The target is Phasin, from Minwuia.

Target sequence: MTKTANPFADFGKMMKDMKAPMFDVDAFMTMQQKNFEAMTTANQLAMDSVRAVFERQVQIAQESVEEAQTAIKSAAEGKTKVDVDEQTTQAKAAMEKASANVRELSEMVSKSQNEIFDVLHKRMLDGIEEAKGQFKLN

Starting minibinder: SIREFFESYRDYYKSQYENFKKAIDSFDDDFNPDLKKIALELQEFVFKFAMTYIEILMEIFDD

Co-folded model of the target and the binder:
Amino acid sequence: MTKTANPFADFGKMMKDMKAPMFDVDAFMTMQQKNFEAMTTANQLAMDSVRAVFERQVQIAQESVEEAQTAIKSAAEGKTKVDVDEQTTQAKAAMEKASANVRELSEMVSKSQNEIFDVLHKRMLDGIEEAKGQFKLN
Amino acid sequence: SIREFFESYRDYYKSQYENFKKAIDSFDDDFNPDLKKIALELQEFVFKFAMTYIEILMEIFDD
């Protein structure tokens, strides 16, 4: 069984073992809490994106089943022989719809990557400025 | 030391990322191949960004 130490728990112990540091411990700990919250938010956005893509894939599959059922019903009621030109038109439309669905899913992922980047990038810029201010003040 | 804190944080996060990869790799590819790929790509993006940020912080505090 492998133990994985929580760095926040270990940091608290480490600060107890050190002499009073020359820097603002409260500000440093607040900075680490913000880092943890930003990482948590980014992970939540990633998991929300996976859920959204899954839900959209399910919707697309349900629409495809409904379309197939409608086509089967129409063929059974009409008892029509397959027309090569109509079959070709239907196949082309199905391919275009599949391509559009792929593009939609790809755009959902790209949007999610941008949201995750924005959260992480803003936190990184803010965190670097906070660290520089703490270092300069000491 | 603060450097030791960030090194521990880096190692902890790397371990969590590797565990996440193992969990995702165990999913049935036949049911949700696109979902598995998306989950891995998004988590890898978060991981790489976090590693870069931690390295920058270690450099800032190393003085």
């Amino acid at each position: 069984m492998t133990k994985t130490a929580n760095p926040f728990a270990d940091f608290g112990k480490m600060m107890k073992d050190m002499k009073a540091p020359m820097f603002d411990v409260d500000a440093f700990m607040t900075m680490q809490q913000k880092n943890f919250e930003a990482m948590t938010t980014a992970n939540q956005l990633a998991m929300d994106s996976v859920r959204a893509v899954f839900e959209r894939q399910v919707q697309i599959a349900q629409e495809s089943v409904e379309e197939a059922q409608t086509a089967i019903k129409s063929a059974a009621e009409g008892k029509t022989k397959v027309d090569v030109d109509e079959q070709t038109t239907q196949a082309k439309a199905a391919m275009e719809k599949a391509s559009a669905n792929v593009r939609e899913l790809s755009e959902m992922v790209s949007k999610s990557q941008n949201e995750i980047f924005d959260v992480l990038h803003k936190r990184m810029l803010d965190g670097i400025e906070e660290a520089k201010g703490q270092f300069k003040l000491n | 030391s603060i450097r030791e804190f960030f090194e521990s944080y880096r190692d902890y996060y790397k371990s969590q990322y590797e565990n996440f990869k193992k969990a995702i790799d165990s999913f049935d590819d036949d049911f949700n191949p696109d979902l598995k790929k998306i989950a891995l790509e998004l988590q890898e993006f978060v991981f790489k960004f976090a590693m870069t940020y931690i390295e920058i912080l270690m450099e800032i505090f190393d003085d």

All structures and binding effects here are computed rather than measured, and may be mistaken.

If you make Gln43Asn + Ile60Tyr in this binder, predicted binding drops sharply. In the starting design, our baseline, binder Gln43 only grazes target Asn43, Ala46 and Met47, while binder Ile60 rests against target Ala131. The variant cannot be placed reliably on the target. A bulky tyrosine may crowd the space beside Ala131, but either edit could be responsible, and neither is kept.

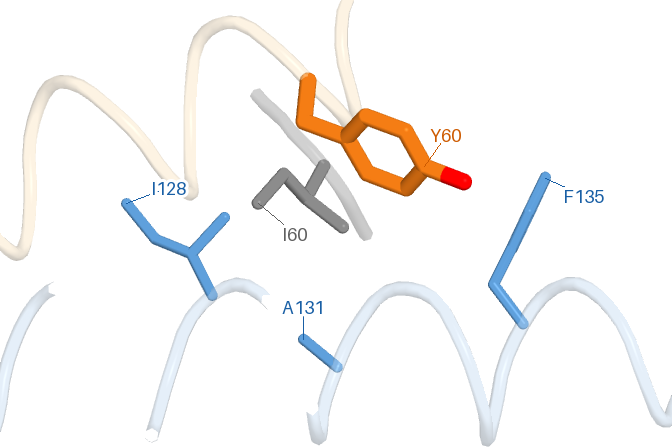
Ile60Tyr overlaid on the baseline pose near target Ile128, Ala131 and Phe135, with the old side chain gray, the new one orange and target residues blue. The close-ups each come from a single predicted structure, whose polar contacts are dashed; the discussion ignores those that don't recur across predictions.

I'd call Ile60Met a predicted loser for binding. Methionine is still hydrophobic, but its contacts are unknown because the modelled pose is uncertain. The surface at target Ala131 may prefer compact, branched isoleucine to a longer side chain. Ile60 stays.

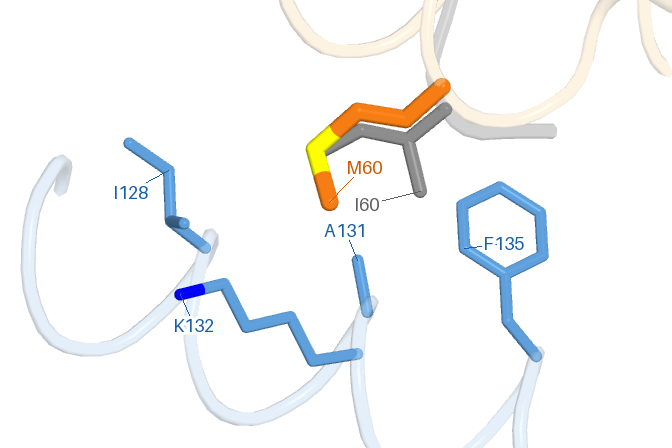
Ile60Met beside target Ile128, Ala131, Lys132 and Phe135.

The Phe5Glu variant is expected to associate with the target less readily than the baseline. Phe5, on the binder's first helix, nestles against target Phe11, Phe28 and Gln32. With glutamate, no dependable pose emerges. The edit probably sacrifices aromatic packing and brings a charge into a largely oily patch, so Phe5 stays.

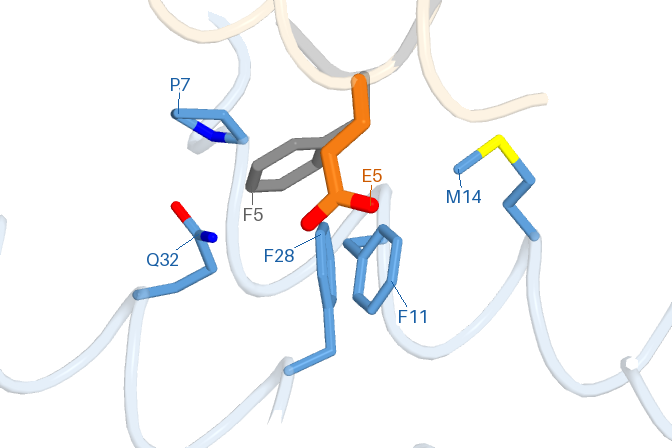
Phe5Glu overlaid on the baseline pose, with target Phe11, Phe28 and Gln32.

With Phe5Asn + Ser8Val in place, predicted binding is weaker than for the baseline. Binder Ser8 has no consistent target contact to lose, and the variant's placement is uncertain. Removing the Phe5 ring is the likelier cause, this time without adding a charge, although valine may contribute. Both edits are dropped.

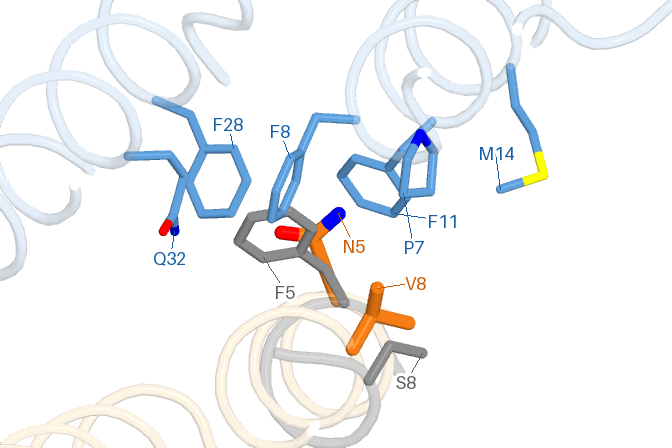
Phe5Asn + Ser8Val near target Pro7, Phe8, Phe11, Phe28 and Gln32.

What Asn32Phe produces is weaker computed binding. Asn32 lies in the loop between the binder's helices, brushing target Phe54 and Gln57. The variant gives no trustworthy pose to inspect. Asparagine often supports turns, so the loop may need it more than it needs an aromatic ring. The baseline stands.

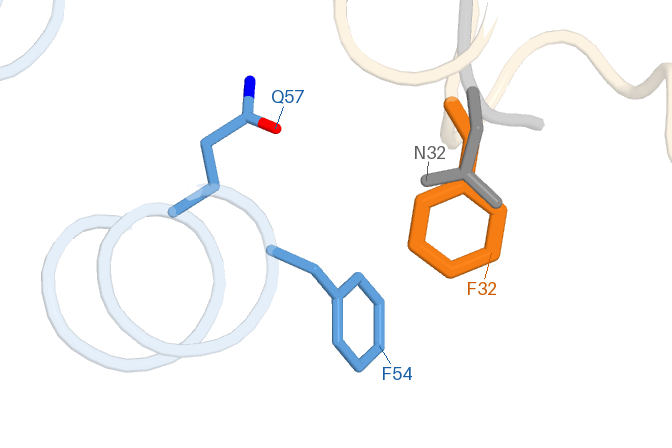
Asn32Phe beside target Phe54 and Gln57.

With Phe61Tyr, this binder is predicted to grip the target far better. Near the end of the binder's second helix, Phe61 sits against target Phe28, Met31 and Ala131. Tyrosine keeps those partners, reaches target Gln134 and Phe135, and hydrogen bonds to Gln134. The gain plausibly comes from adding a polar group while preserving the ring's packing. This variant becomes the baseline.

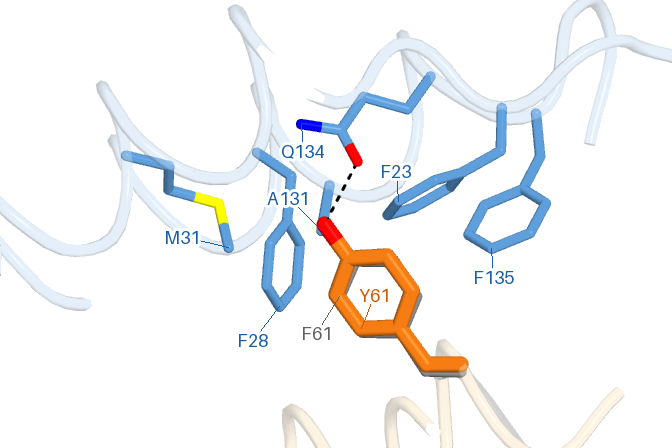
Phe61Tyr among target Phe28, Met31, Ala131, Gln134 and Phe135.

If you make Asp34His, predicted binding stays put. At the start of the binder's second helix, aspartate and histidine both merely skim target Gln57. Exchanging these polar side chains seems to offer the target nothing new, and the edit is not kept.

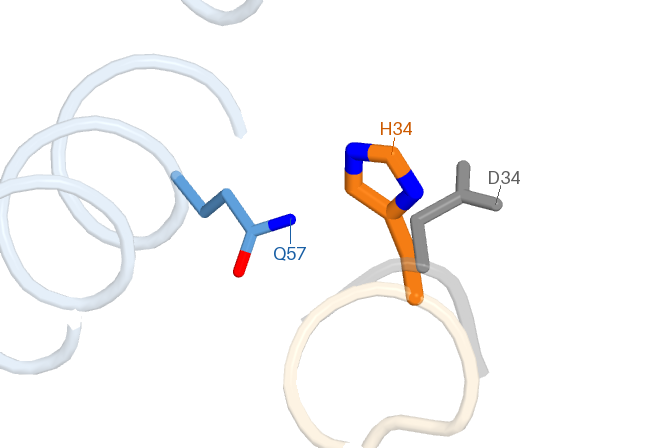
Asp34His next to target Gln57.

I'd call Phe49Met a winner for modelled binding. Midway along the binder's second helix, Phe49 contacts target Leu120, His121 and Met124. Methionine keeps the first two and trades Met124 for target Phe117. Nearby, binder Phe45 gains target Gln113, and binder Val46 gains target Ile116. A flexible hydrophobic chain may let the helices settle together better than a rigid ring does. Met49 joins the baseline.

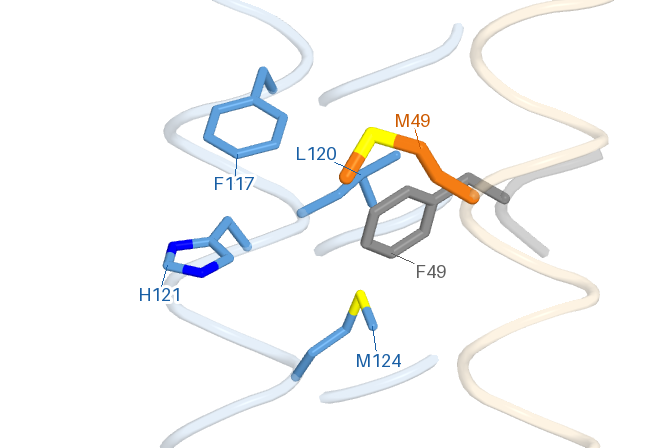
Phe49Met with target Phe117, Leu120, His121 and Met124.

The Leu57Asn variant is predicted to associate about as readily as the baseline. On the binder's second helix, Leu57 leans on target Met31, whereas asparagine finds no lasting partner. Other contacts shift: binder Tyr9 gains a hydrogen bond to the backbone of target Phe36, for example, while binder Leu42 loses target Ala46. Such gains and losses may cancel. Leu57 is retained.

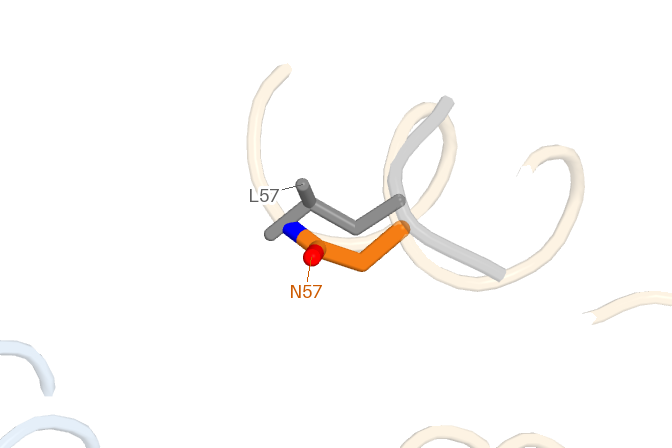
Leu57Asn, with the old binder overlaid on the new pose and no target residue close enough to draw.

With Ser8Leu in place, computed binding is weaker than for the baseline. Neither side chain at this first-helix position holds a steady contact with the target, so the contacts do not explain the loss. Ser8 stays.

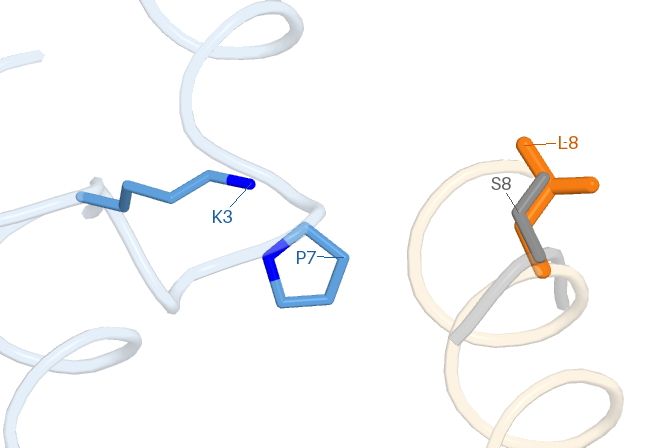
Ser8Leu near target Lys3 and Pro7.

What Tyr9Glu produces is tighter predicted binding. On the binder's first helix, Tyr9 makes only glancing contact with target Asn35 and Phe36. Glutamate lies against target Phe8 instead, while binder Phe6 loses target Gln32 and binder Leu57 loses target Met31. Removing a large, poorly engaged ring may help, but the contacts give no clear reason for the gain. Glu9 enters the baseline.

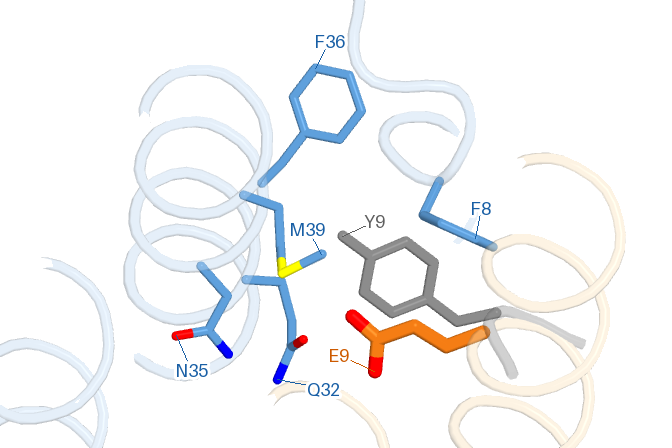
Tyr9Glu with target Phe8, Gln32, Asn35, Phe36 and Met39.

With Phe45Trp + Tyr61Ser, the binder is expected to grip the target far worse. On its second helix, Phe45 touches target Ile116 and Phe117, and tryptophan keeps only Phe117. Binder Ser61 keeps only target Phe135, giving up tyrosine's broad packing and its hydrogen bond to target Gln134. New contacts from the binder's first helix do not compensate. Losing Tyr61 is a likely cause, though this variant cannot separate the edits. Both are discarded.

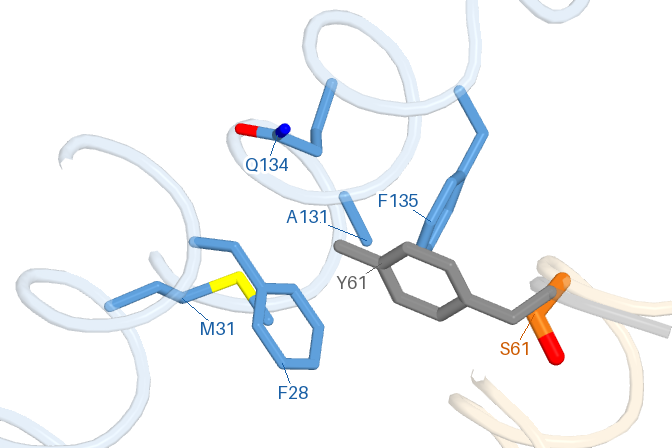
Tyr61Ser among target Phe28, Met31, Ala131, Gln134 and Phe135.

If you make Asp62Ser, modelled binding is essentially unchanged. Although this binder position directly follows Tyr61, neither aspartate nor serine engages the target consistently, which probably explains the tolerance. The baseline keeps Asp62.

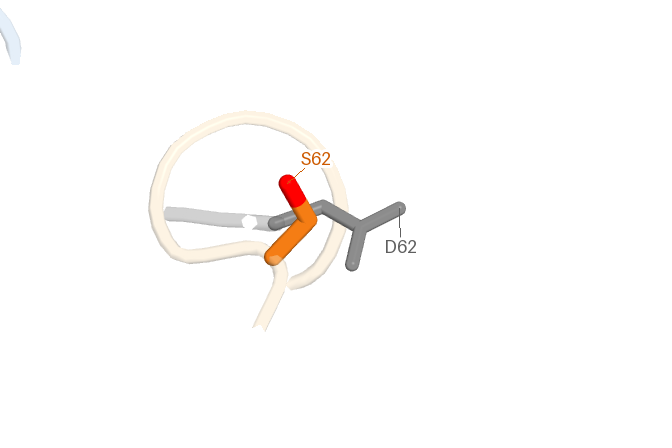
Asp62Ser, with no target residue near enough to show.

I'd call Val46Ile neutral for predicted binding. Val46, on the binder's second helix, meets target Met39, Ala42 and Ile116. Isoleucine also reaches target Leu120, but binder Ala39 loses target Val50. The site appears to accommodate an extra carbon without net benefit, and Val46 stays.

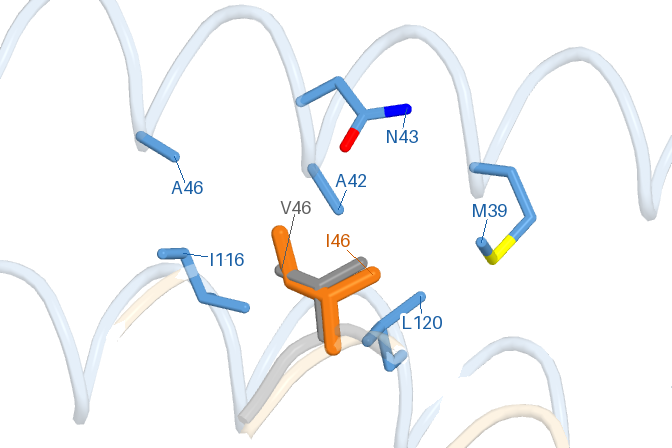
Val46Ile beside target Met39, Ala42, Ile116 and Leu120.

The Tyr61Lys variant is predicted to associate far less readily than the baseline. Binder Tyr61 combines packing against target Phe28, Met31, Ala131 and Phe135 with its hydrogen bond to Gln134, whereas lysine yields no convincing pose. A flexible, charged chain presumably makes a poor substitute for a ring in this mostly nonpolar pocket. This single edit shows that position 61 matters on its own, and Tyr61 stays.

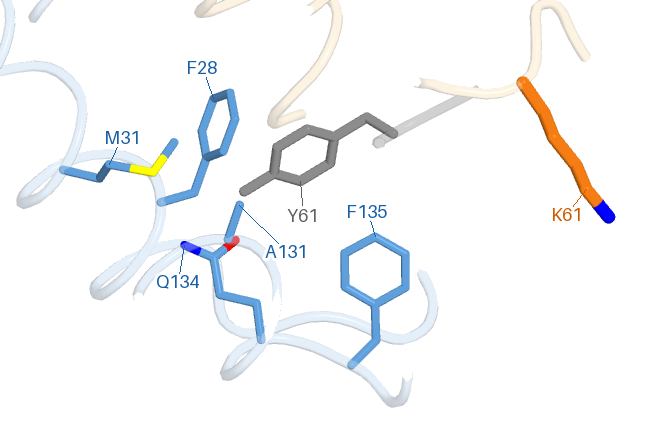
Tyr61Lys overlaid on the baseline pose, among target Phe28, Met31, Ala131, Gln134 and Phe135.

With Asp34Phe + Phe45Leu in place, predicted binding is stronger than for the baseline. Binder Asp34 scarcely reaches target Gln57, whereas Phe34 settles against target Val53 and Leu105. Binder Leu45 keeps target Ile116 and exchanges Phe117 for Gln113. Binder Leu42 gains target Ser112 and Ile116, while binder Val46 loses that isoleucine. The new ring may extend the hydrophobic interface, and the smaller leucine may ease packing, but neither edit can be credited alone. Both are carried forward.

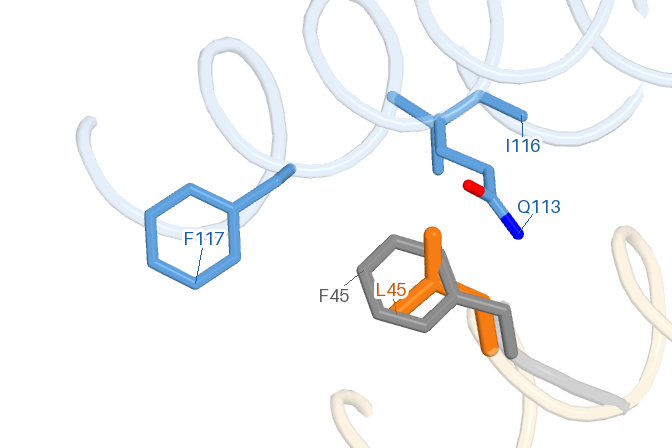
Phe45Leu with target Gln113, Ile116 and Phe117.

The best design overall carries Tyr9Glu + Asp34Phe + Phe45Leu + Phe49Met + Phe61Tyr. It is predicted to bind far better than the starting design, and its interface is modelled with confidence.

Final sequence: SIREFFESERDYYKSQYENFKKAIDSFDDDFNPFLKKIALELQELVFKMAMTYIEILMEIYDD

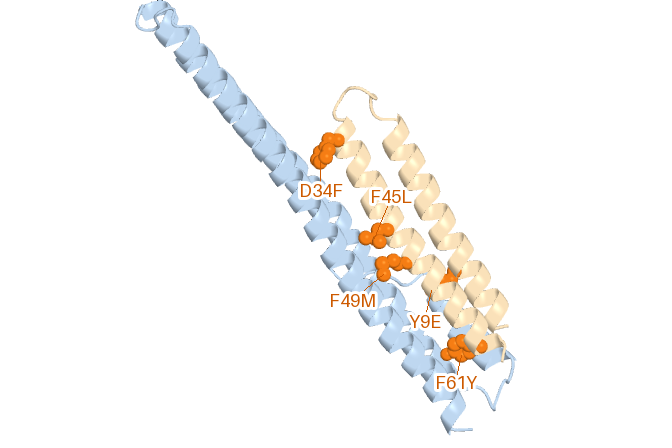
The whole final complex, with the target pale blue, the binder pale orange and side chains that differ from the start as orange spheres.

For this target, the predictions favor a long hydrophobic face on the binder's second helix, supported by well-placed hydrogen bonds. The clearest preference is tyrosine at binder position 61, whose ring fills a nonpolar pocket while its hydroxyl can pair with target Gln134. Along the same helix, position 60 favors isoleucine over methionine, position 49 favors methionine over phenylalanine, and position 46 accepts valine or isoleucine. Phe34 and Leu45 are favored as a pair. Binder Leu35, Ile38, Leu42 and Tyr53 also line this face, with Tyr53 hydrogen bonding to target Asn35, although no variant tests them.

Elsewhere on the binder, the predictions favor aromatic Phe5 against the target's phenylalanine cluster, glutamate over tyrosine at position 9, and serine at position 8. They also favor keeping Asn32 in the loop, where it hydrogen bonds to target Gln57 in the final model.

They argue against replacing the rings at binder positions 5 and 61 with charged or small polar side chains, and against adding hydrophobic bulk at positions 8 and 32. A larger side chain seems worthwhile only where the target offers both room and a matching surface.